The binder covers a surface formed by a helix, the loops nearby and the start of another helix on a response regulator from Hyphomicrobiales. Exposed hydrophobic side chains lie there among charged ones.

Target: MQASILIVEDEWLIAEDYASTLTQAGYYVVGPCPSVDAALAALDQESIDAAVLDIQLHDETSFPVAKRLQSLGIPFAFLSGQGREHLPSELATCSLLPKPVARAALLTVASQLSSDATLQKKRR

Starting binder: SMELAKNVLEFAKEFSERYNVPEKIAERMKNEFIEALEEFLRGEIAVDELYMKSLEILVSVKKEIKLPKDKQKEEYLKLKSIFEDFEAQ

Here is the predicted structure of the unmutated complex.
């Protein structure tokens, strides 16, 4: 079983590195998407099991994508150079991985999110 | 560990020379790499974290000097291969 992971990141070198790390570990990568609009389109067009979201994109935050993922029941984690106190109150309990995001940390969170996605589907 | 540090610093030096990086930016890049390498050599961070700090330094500098995208990819692959070669040992 190959889990499908959406990557939302506007810096293409970082996005390329994340995608390479996840692909080599056996995940199917959706995107990477550099913007909210691209990420929302991907959610409409593809089956996505989990997501990793950089909070700060070029001229916007990824918060609208996070809210859509919550509404869809898709587990996700934020990637942030700042602490949890900078999240809006409705997202304050979401998973957050501090930057710089080491390869091992990215793989650990992807595994946890993939497990959560499987459990959520079974509970239905 | 010392060989990885030599290779990373050589990458930074060659990068600055190849693209005629302005002195102020080149000095800051060198100092950022040195700081990250010192944390690694003291055992405060693992090689995986050193790699990502190094990549973030590259991202910061390529934006400042407006490096063309094909050169950004080339330098990313060079940096990545330094760490892959180290980890293969």
């Amino acid at each position: 079983m190959q889990a499908s992971i959406l990557i939302v990141e506007d810096e293409w070198l970082i996005a390329e590195d994340y995608a390479s790390t996840l692909t080599q570990a056996g995940y199917y990568v959706v995107g990477p998407c550099p913007s909210v609009d691209a990420a929302l389109a991907a959610l409409d067009q593809e089956s996505i099991d989990a997501a990793v979201l950089d909070i700060q994109l070029h001229d916007e935050t990824s918060f609208p994508v996070a809210k859509r993922l919550q509404s869809l029941g898709i587990p996700f984690a934020f990637l942030s150079g700042q602490g949890r106190e900078h999240l809006p109150s409705e997202l304050a309990t979401c998973s957050l991985l501090p930057k710089p995001v080491a390869r091992a940390a990215l793989l650990t969170v992807a595994s946890q999110l993939s497990s959560d996605a499987t459990l959520q589907k079974k509970r239905r | 560990s010392m060989e990885l540090a030599k290779n990373v610093l050589e990458f930074a030096k060659e990068f600055s020379e190849r693209y005629n990086v302005p002195e102020k930016i080149a000095e800051r890049m060198k100092n950022e790499f040195i700081e990250a390498l010192e944390e690694f050599l003291r055992g405060e961070i693992a090689v995986d974290e050193l790699y990502m700090k190094s990549l973030e330094i590259l991202v910061s500098v390529k934006k400042e000097i407006k490096l063309p995208k094909d050169k950004q990819k080339e330098e990313y692959l060079k940096l990545k291969s330094i760490f892959e070669d180290f980890e293969a040992q």

The binder, an 89-residue miniprotein, lays helices 3 and 4 across the target's E11 to S20 and K99 to A104. All structures and outcomes here are computed, and no affinity has been measured. Each trial mutates the best binder so far, called the reference.

If you tried S54M/K73F in the starting binder, what would you expect for binding? A predicted improvement, and this variant becomes the reference. On helix 4, K73 lay against the target's W12 and formed a salt bridge with its E16. Phenylalanine gives up the bridge but keeps the W12 contact, plausibly a good trade because aromatic rings pack well together. Position 54 on helix 3 has no lasting target contact either way, though its contribution cannot be separated.

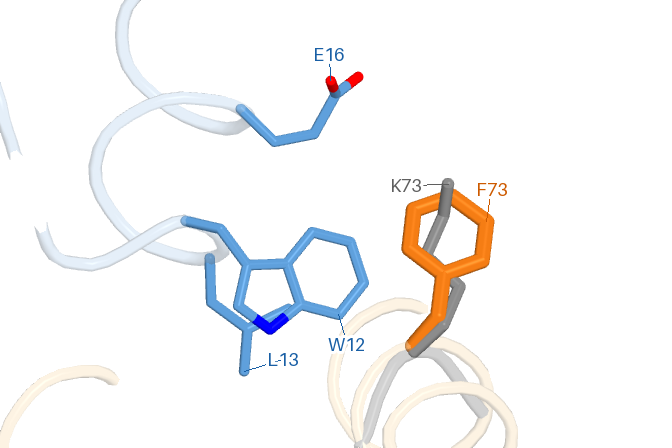
K73F beside target W12, L13 and E16, with the old side chain gray, the new one orange and target residues blue. The close-ups each come from a single predicted structure, whose polar contacts are dashed; the description keeps to bonds found in a majority of the models.

Does D48S/E49H/F73Y raise predicted binding? It doesn't; it lowers it. D48 on helix 3 packed against the target's A102 and R103 and hydrogen-bonded to the backbone of R103 and A104. Serine only grazes that site. Position 49 remains marginal and tyrosine 73 still meets the target's W12, so the lost hydrogen bonds are the likeliest cause.

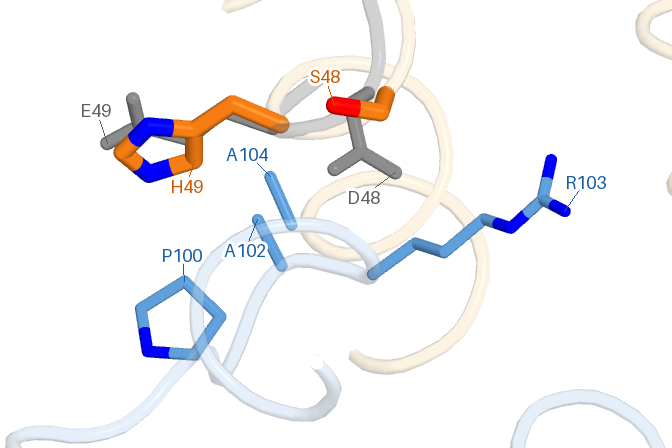
D48S/E49H with target P100, A102, R103 and A104.

Is the V59E variant predicted to lose affinity? Yes, a great deal, and no reliable pose emerges. V59 on helix 3 nestles against the target's E11, L13 and I14. Glutamate would put a negative charge against hydrophobic side chains and beside another acid, probably a poor fit on both grounds.

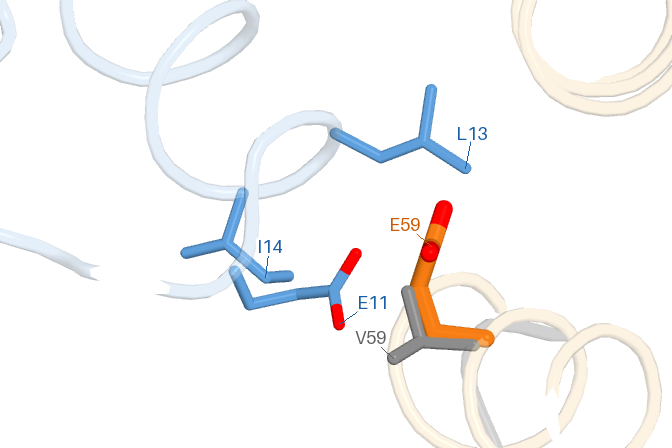
V59E laid onto the earlier pose, with target E11, L13 and I14.

What would you anticipate from M52Y/V59W, both on helix 3? A steep predicted decline. The binder shifts to a different pose, in which tryptophan 59 meets the target's W12 and L13 instead of E11, L13 and I14. Position 52, formerly just brushing the surface, now packs and hydrogen-bonds with the target's E16. The larger rings may simply not fit the original arrangement.

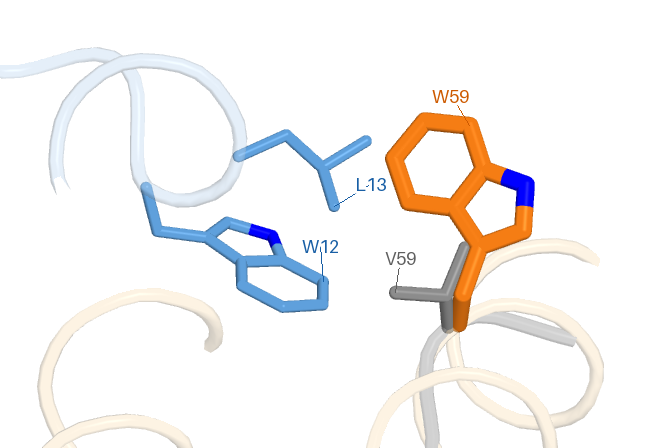
V59W with target W12 and L13, the old binder laid onto the new pose.

Would E23D strengthen binding? No, predicted binding is essentially flat, and the reference stays. This helix 2 position keeps its negative charge and has no persistent contact with the target at either length.

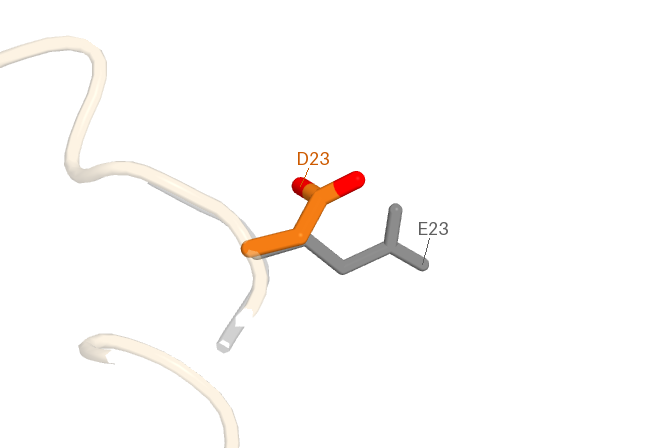
E23D, with no target residue near enough to draw.

Does Y51F/E56L/V59F cost affinity? Yes, the predicted loss is large, and the binder finds no convincing pose. On helix 3, phenylalanine 51 lacks the hydroxyl with which tyrosine hydrogen-bonded to the target's D17. Leucine replaces the glutamate resting on the target's P100, and a ring replaces the compact V59. Crowding at 59 would echo the tryptophan result, but any of these mutations could contribute.

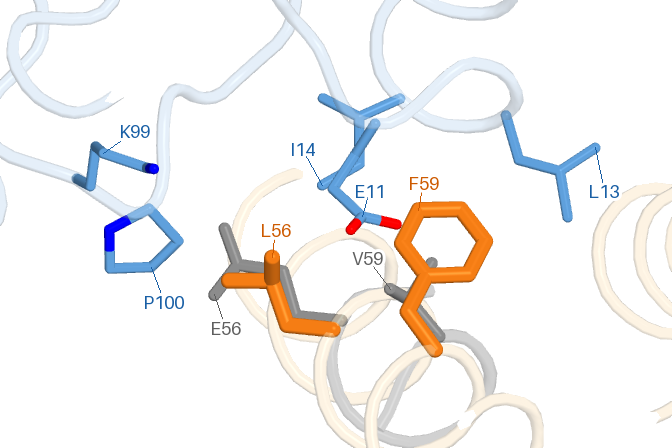
V59F/E56L with target E11, L13, I14, K99 and P100.

If you tried Y51A/E56K/V59L at the same positions, what would you expect? A sharp predicted decline, again without a dependable pose. Alanine cannot reproduce Y51's packing on the target's D17 and R103, or its hydrogen bond to D17. Lysine 56 brings positive charge toward the target's K99, and leucine changes the shape at 59. With so much altered, we cannot tell whether leucine alone would be tolerated.

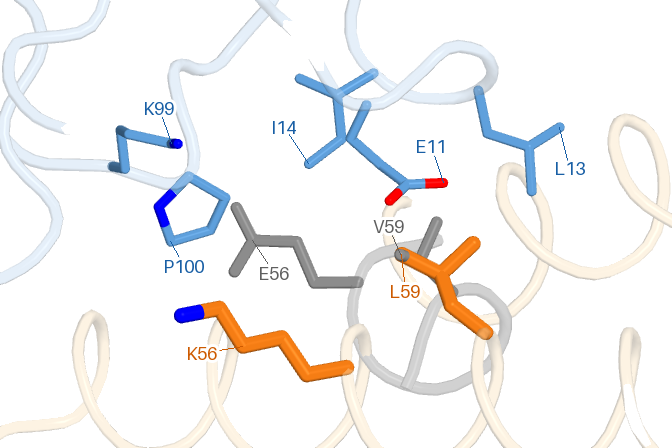
V59L/E56K with target E11, L13, I14, K99 and P100.

Does Q72V raise binding? It doesn't; the prediction is weaker. Q72 on helix 4 hydrogen-bonded to the target's W12. Valine instead packs against W12 and L13, and the binder's L55 also gains contact with L13. The extra hydrophobic contact apparently fails to repay the loss of a well-placed polar partner.

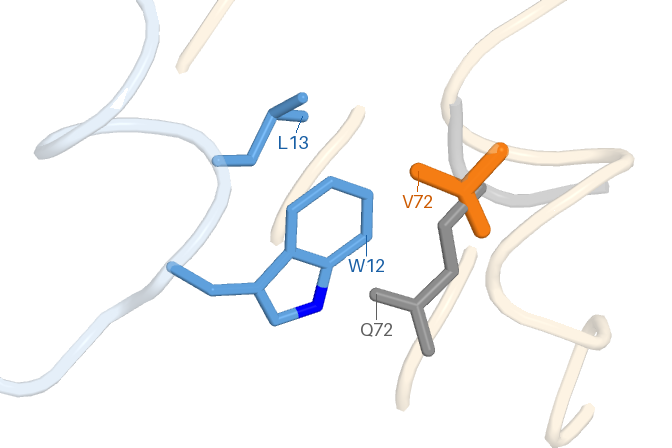
Q72V with target W12 and L13.

Will K53R/Y76D/E87D lose affinity? Yes, heavily in the prediction, which yields no trustworthy pose. Y76 on helix 4 spanned the target's L13, E16 and D17 and hydrogen-bonded to D17. Aspartate removes the ring and sets an acid among acids. It is the main suspect, since K53 only skimmed the target's P100 and E87 has no stable contact in this reference.

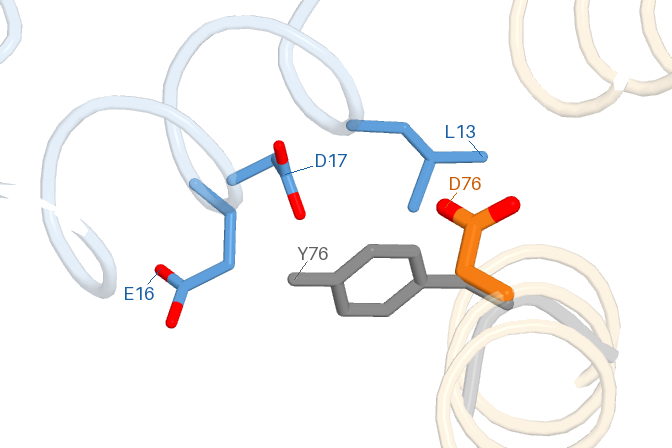
Y76D laid onto the earlier pose, with target L13, E16 and D17.

What outcome would you anticipate for L50A/I57T/K69R? A predicted improvement, making this the new reference. Positions 50 and 57 on helix 3 make no sustained target contact before or after, while arginine 69 on helix 4 packs on the target's W12 as lysine did. Its flat, charged tip may suit the indole ring better, but the contacts do not reveal which mutation helps.

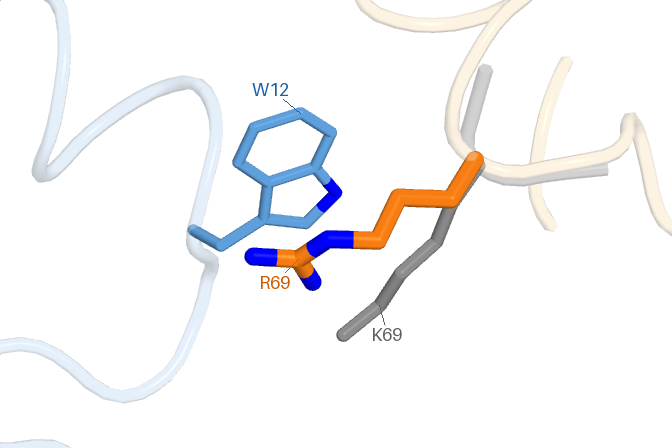
K69R with target W12.

Does F11W improve binding? No, the prediction hardly moves, and the mutation is not kept. The binder's position 11 lies on helix 1, where neither aromatic side chain engages the target consistently.

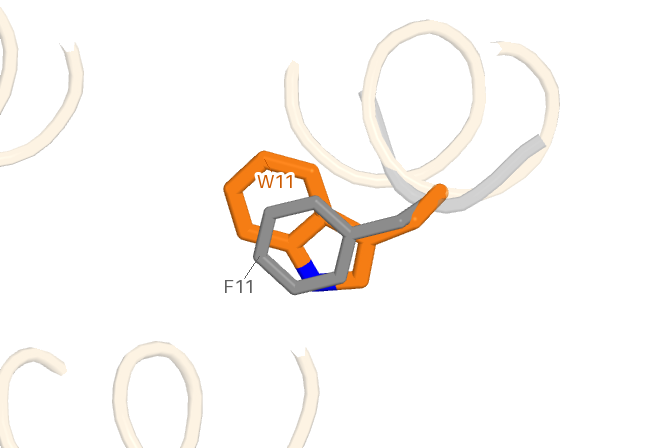
F11W, with no target residue near enough to draw.

Does the E49V variant lose affinity? No, it is predicted to gain affinity, and it becomes the reference. Both glutamate and valine at this helix 3 position pack against the target's A102. Because the mutation stands alone, it earns the credit. A small hydrophobic side chain probably suits alanine's methyl group better than a charged one that prefers water.

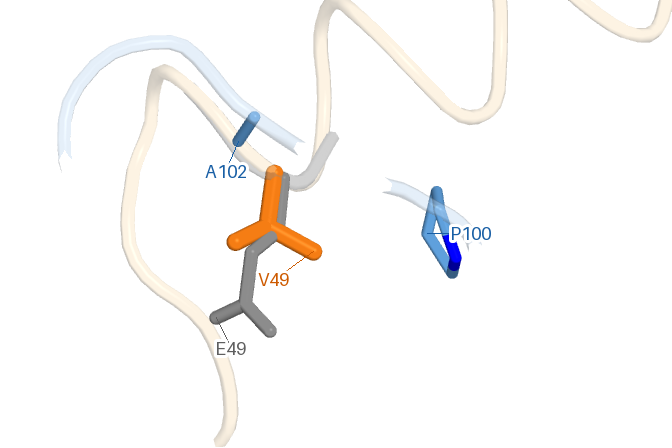
E49V with target P100 and A102.

If you tried V49A/R69Y/F73L, what would you expect? A large predicted decline. Alanine 49 scarcely reaches the target's A102, and tyrosine 69 only brushes its W12. Leucine 73 still packs on W12 but loses the contact that phenylalanine makes with the target's E16 in this reference. Packing thins at every mutated site, so the damage may be shared.

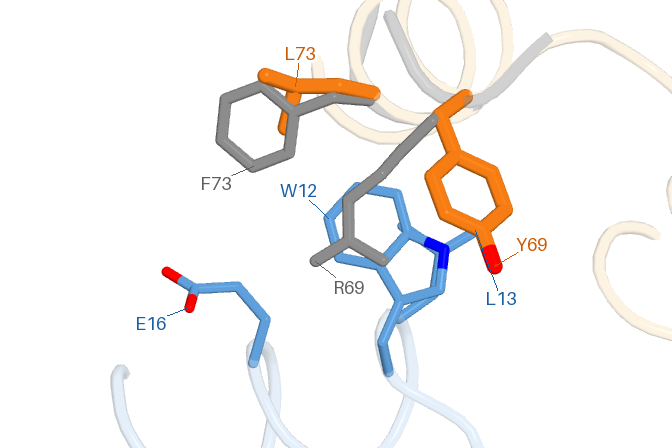
F73L/R69Y with target W12, L13 and E16.

Does Y51K/E56R raise binding? It doesn't; predicted binding falls. Lysine 51 trades tyrosine's packing and hydrogen bond with the target's D17 for a salt bridge. Arginine 56 leaves the target's P100, packs on its I14 and K99, and hydrogen-bonds to its Y18, but sits close to K99's positive charge. That repulsion, or the missing ring at 51, may outweigh the new contacts.

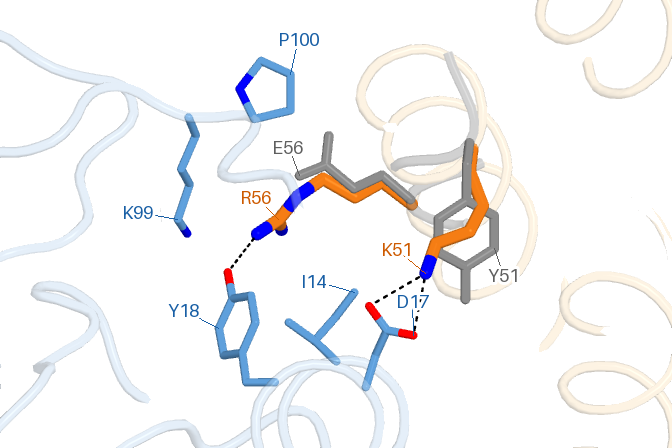
E56R/Y51K with target I14, D17, Y18, K99 and P100.

Is D48S/V49G/E87F expected to lose affinity? Yes, by a wide margin, and the pose changes. Gone are D48's hydrogen bonds to the target's R103 and A104 backbone, V49's packing on A102, and the salt bridge that E87 on helix 4 makes with R103 in this reference. Serine and glycine settle by the target's G81, with serine also bonding to the K99 backbone, and phenylalanine meets P100. Removing these anchors together probably lets the binder slip.

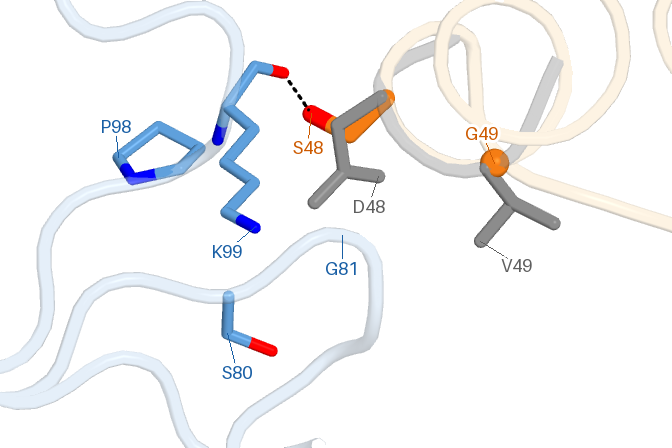
D48S/V49G with target S80, G81, P98 and K99, the old binder laid onto the new pose.

What would you anticipate from Q72L/E87A? A severe predicted decline. Like valine before it, leucine 72 exchanges the hydrogen bond to the target's W12 for packing on W12 and L13. Alanine 87 drops the salt bridge to the target's R103. The binder's V49 also loses the target's A102, and its Y76 stops packing on E16, suggesting that the disturbance spreads beyond the mutated sites.

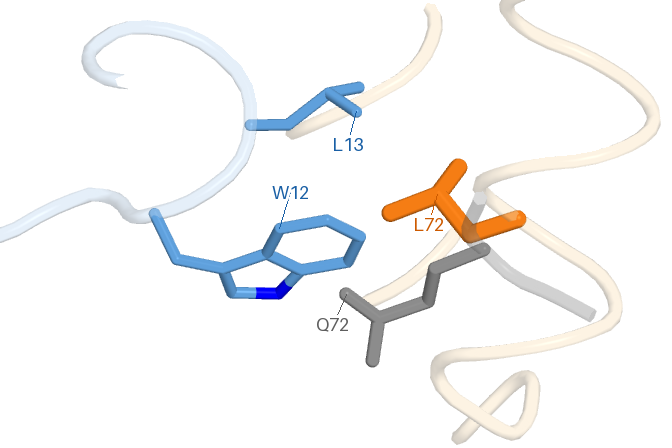
Q72L with target W12 and L13.

Does D48Q strengthen binding? No, it weakens it in the prediction. Glutamine packs on the target's R103 rather than A102 and keeps the hydrogen bond to the A104 backbone, but loses the one to R103. The binder's V49 also leaves A102. A short, charged carboxylate seems better suited to these backbone NH groups than a longer, neutral amide.

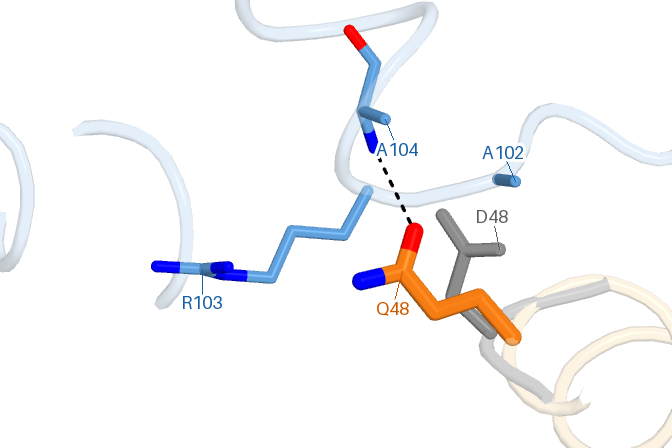
D48Q with target A102, R103 and A104.

The best design overall carries E49V/L50A/S54M/I57T/K69R/K73F. It is predicted to bind far better than the starting binder, and its interface is modelled with confidence.

Final binder: SMELAKNVLEFAKEFSERYNVPEKIAERMKNEFIEALEEFLRGEIAVDVAYMKMLETLVSVKKEIKLPRDKQFEEYLKLKSIFEDFEAQ

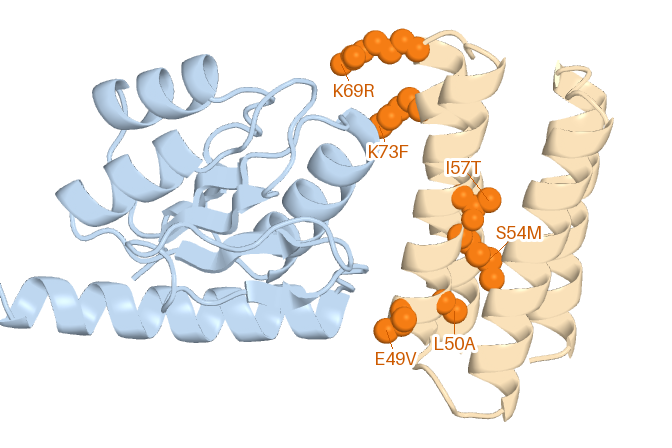
The final complex, with the target pale blue, the binder pale orange and side chains that differ from the start as orange spheres.

For this target, the predictions favor compact hydrophobic residues on helix 3: V59 against the target's L13 and I14, and V49 against its A102. Around the target's W12, they favor the binder's Q72 as a hydrogen-bond partner, with R69 and F73 providing packing, although the last two arrived alongside other mutations. The binder's Y51 and Y76 both pack on and hydrogen-bond to the target's D17, while its D48 holds the backbone of R103 and A104 and its E87 can pair with R103.

The modelled interface also retains the binder's L55 on target I14 and D17, E56 on P100, K62 and K63 paired with E11, and K80 bonded to S20, though none was tested alone.

The predictions argue against an acid at 59, a hydrophobic replacement at 72, and trading away aspartate at 48. Less directly, they disfavor large rings at 59, an acid at 76, losing tyrosine at 51, and positive charge at 56 near the target's K99. Throughout, they reward a suitable shape and preserved hydrogen bonds more than simply adding contacts.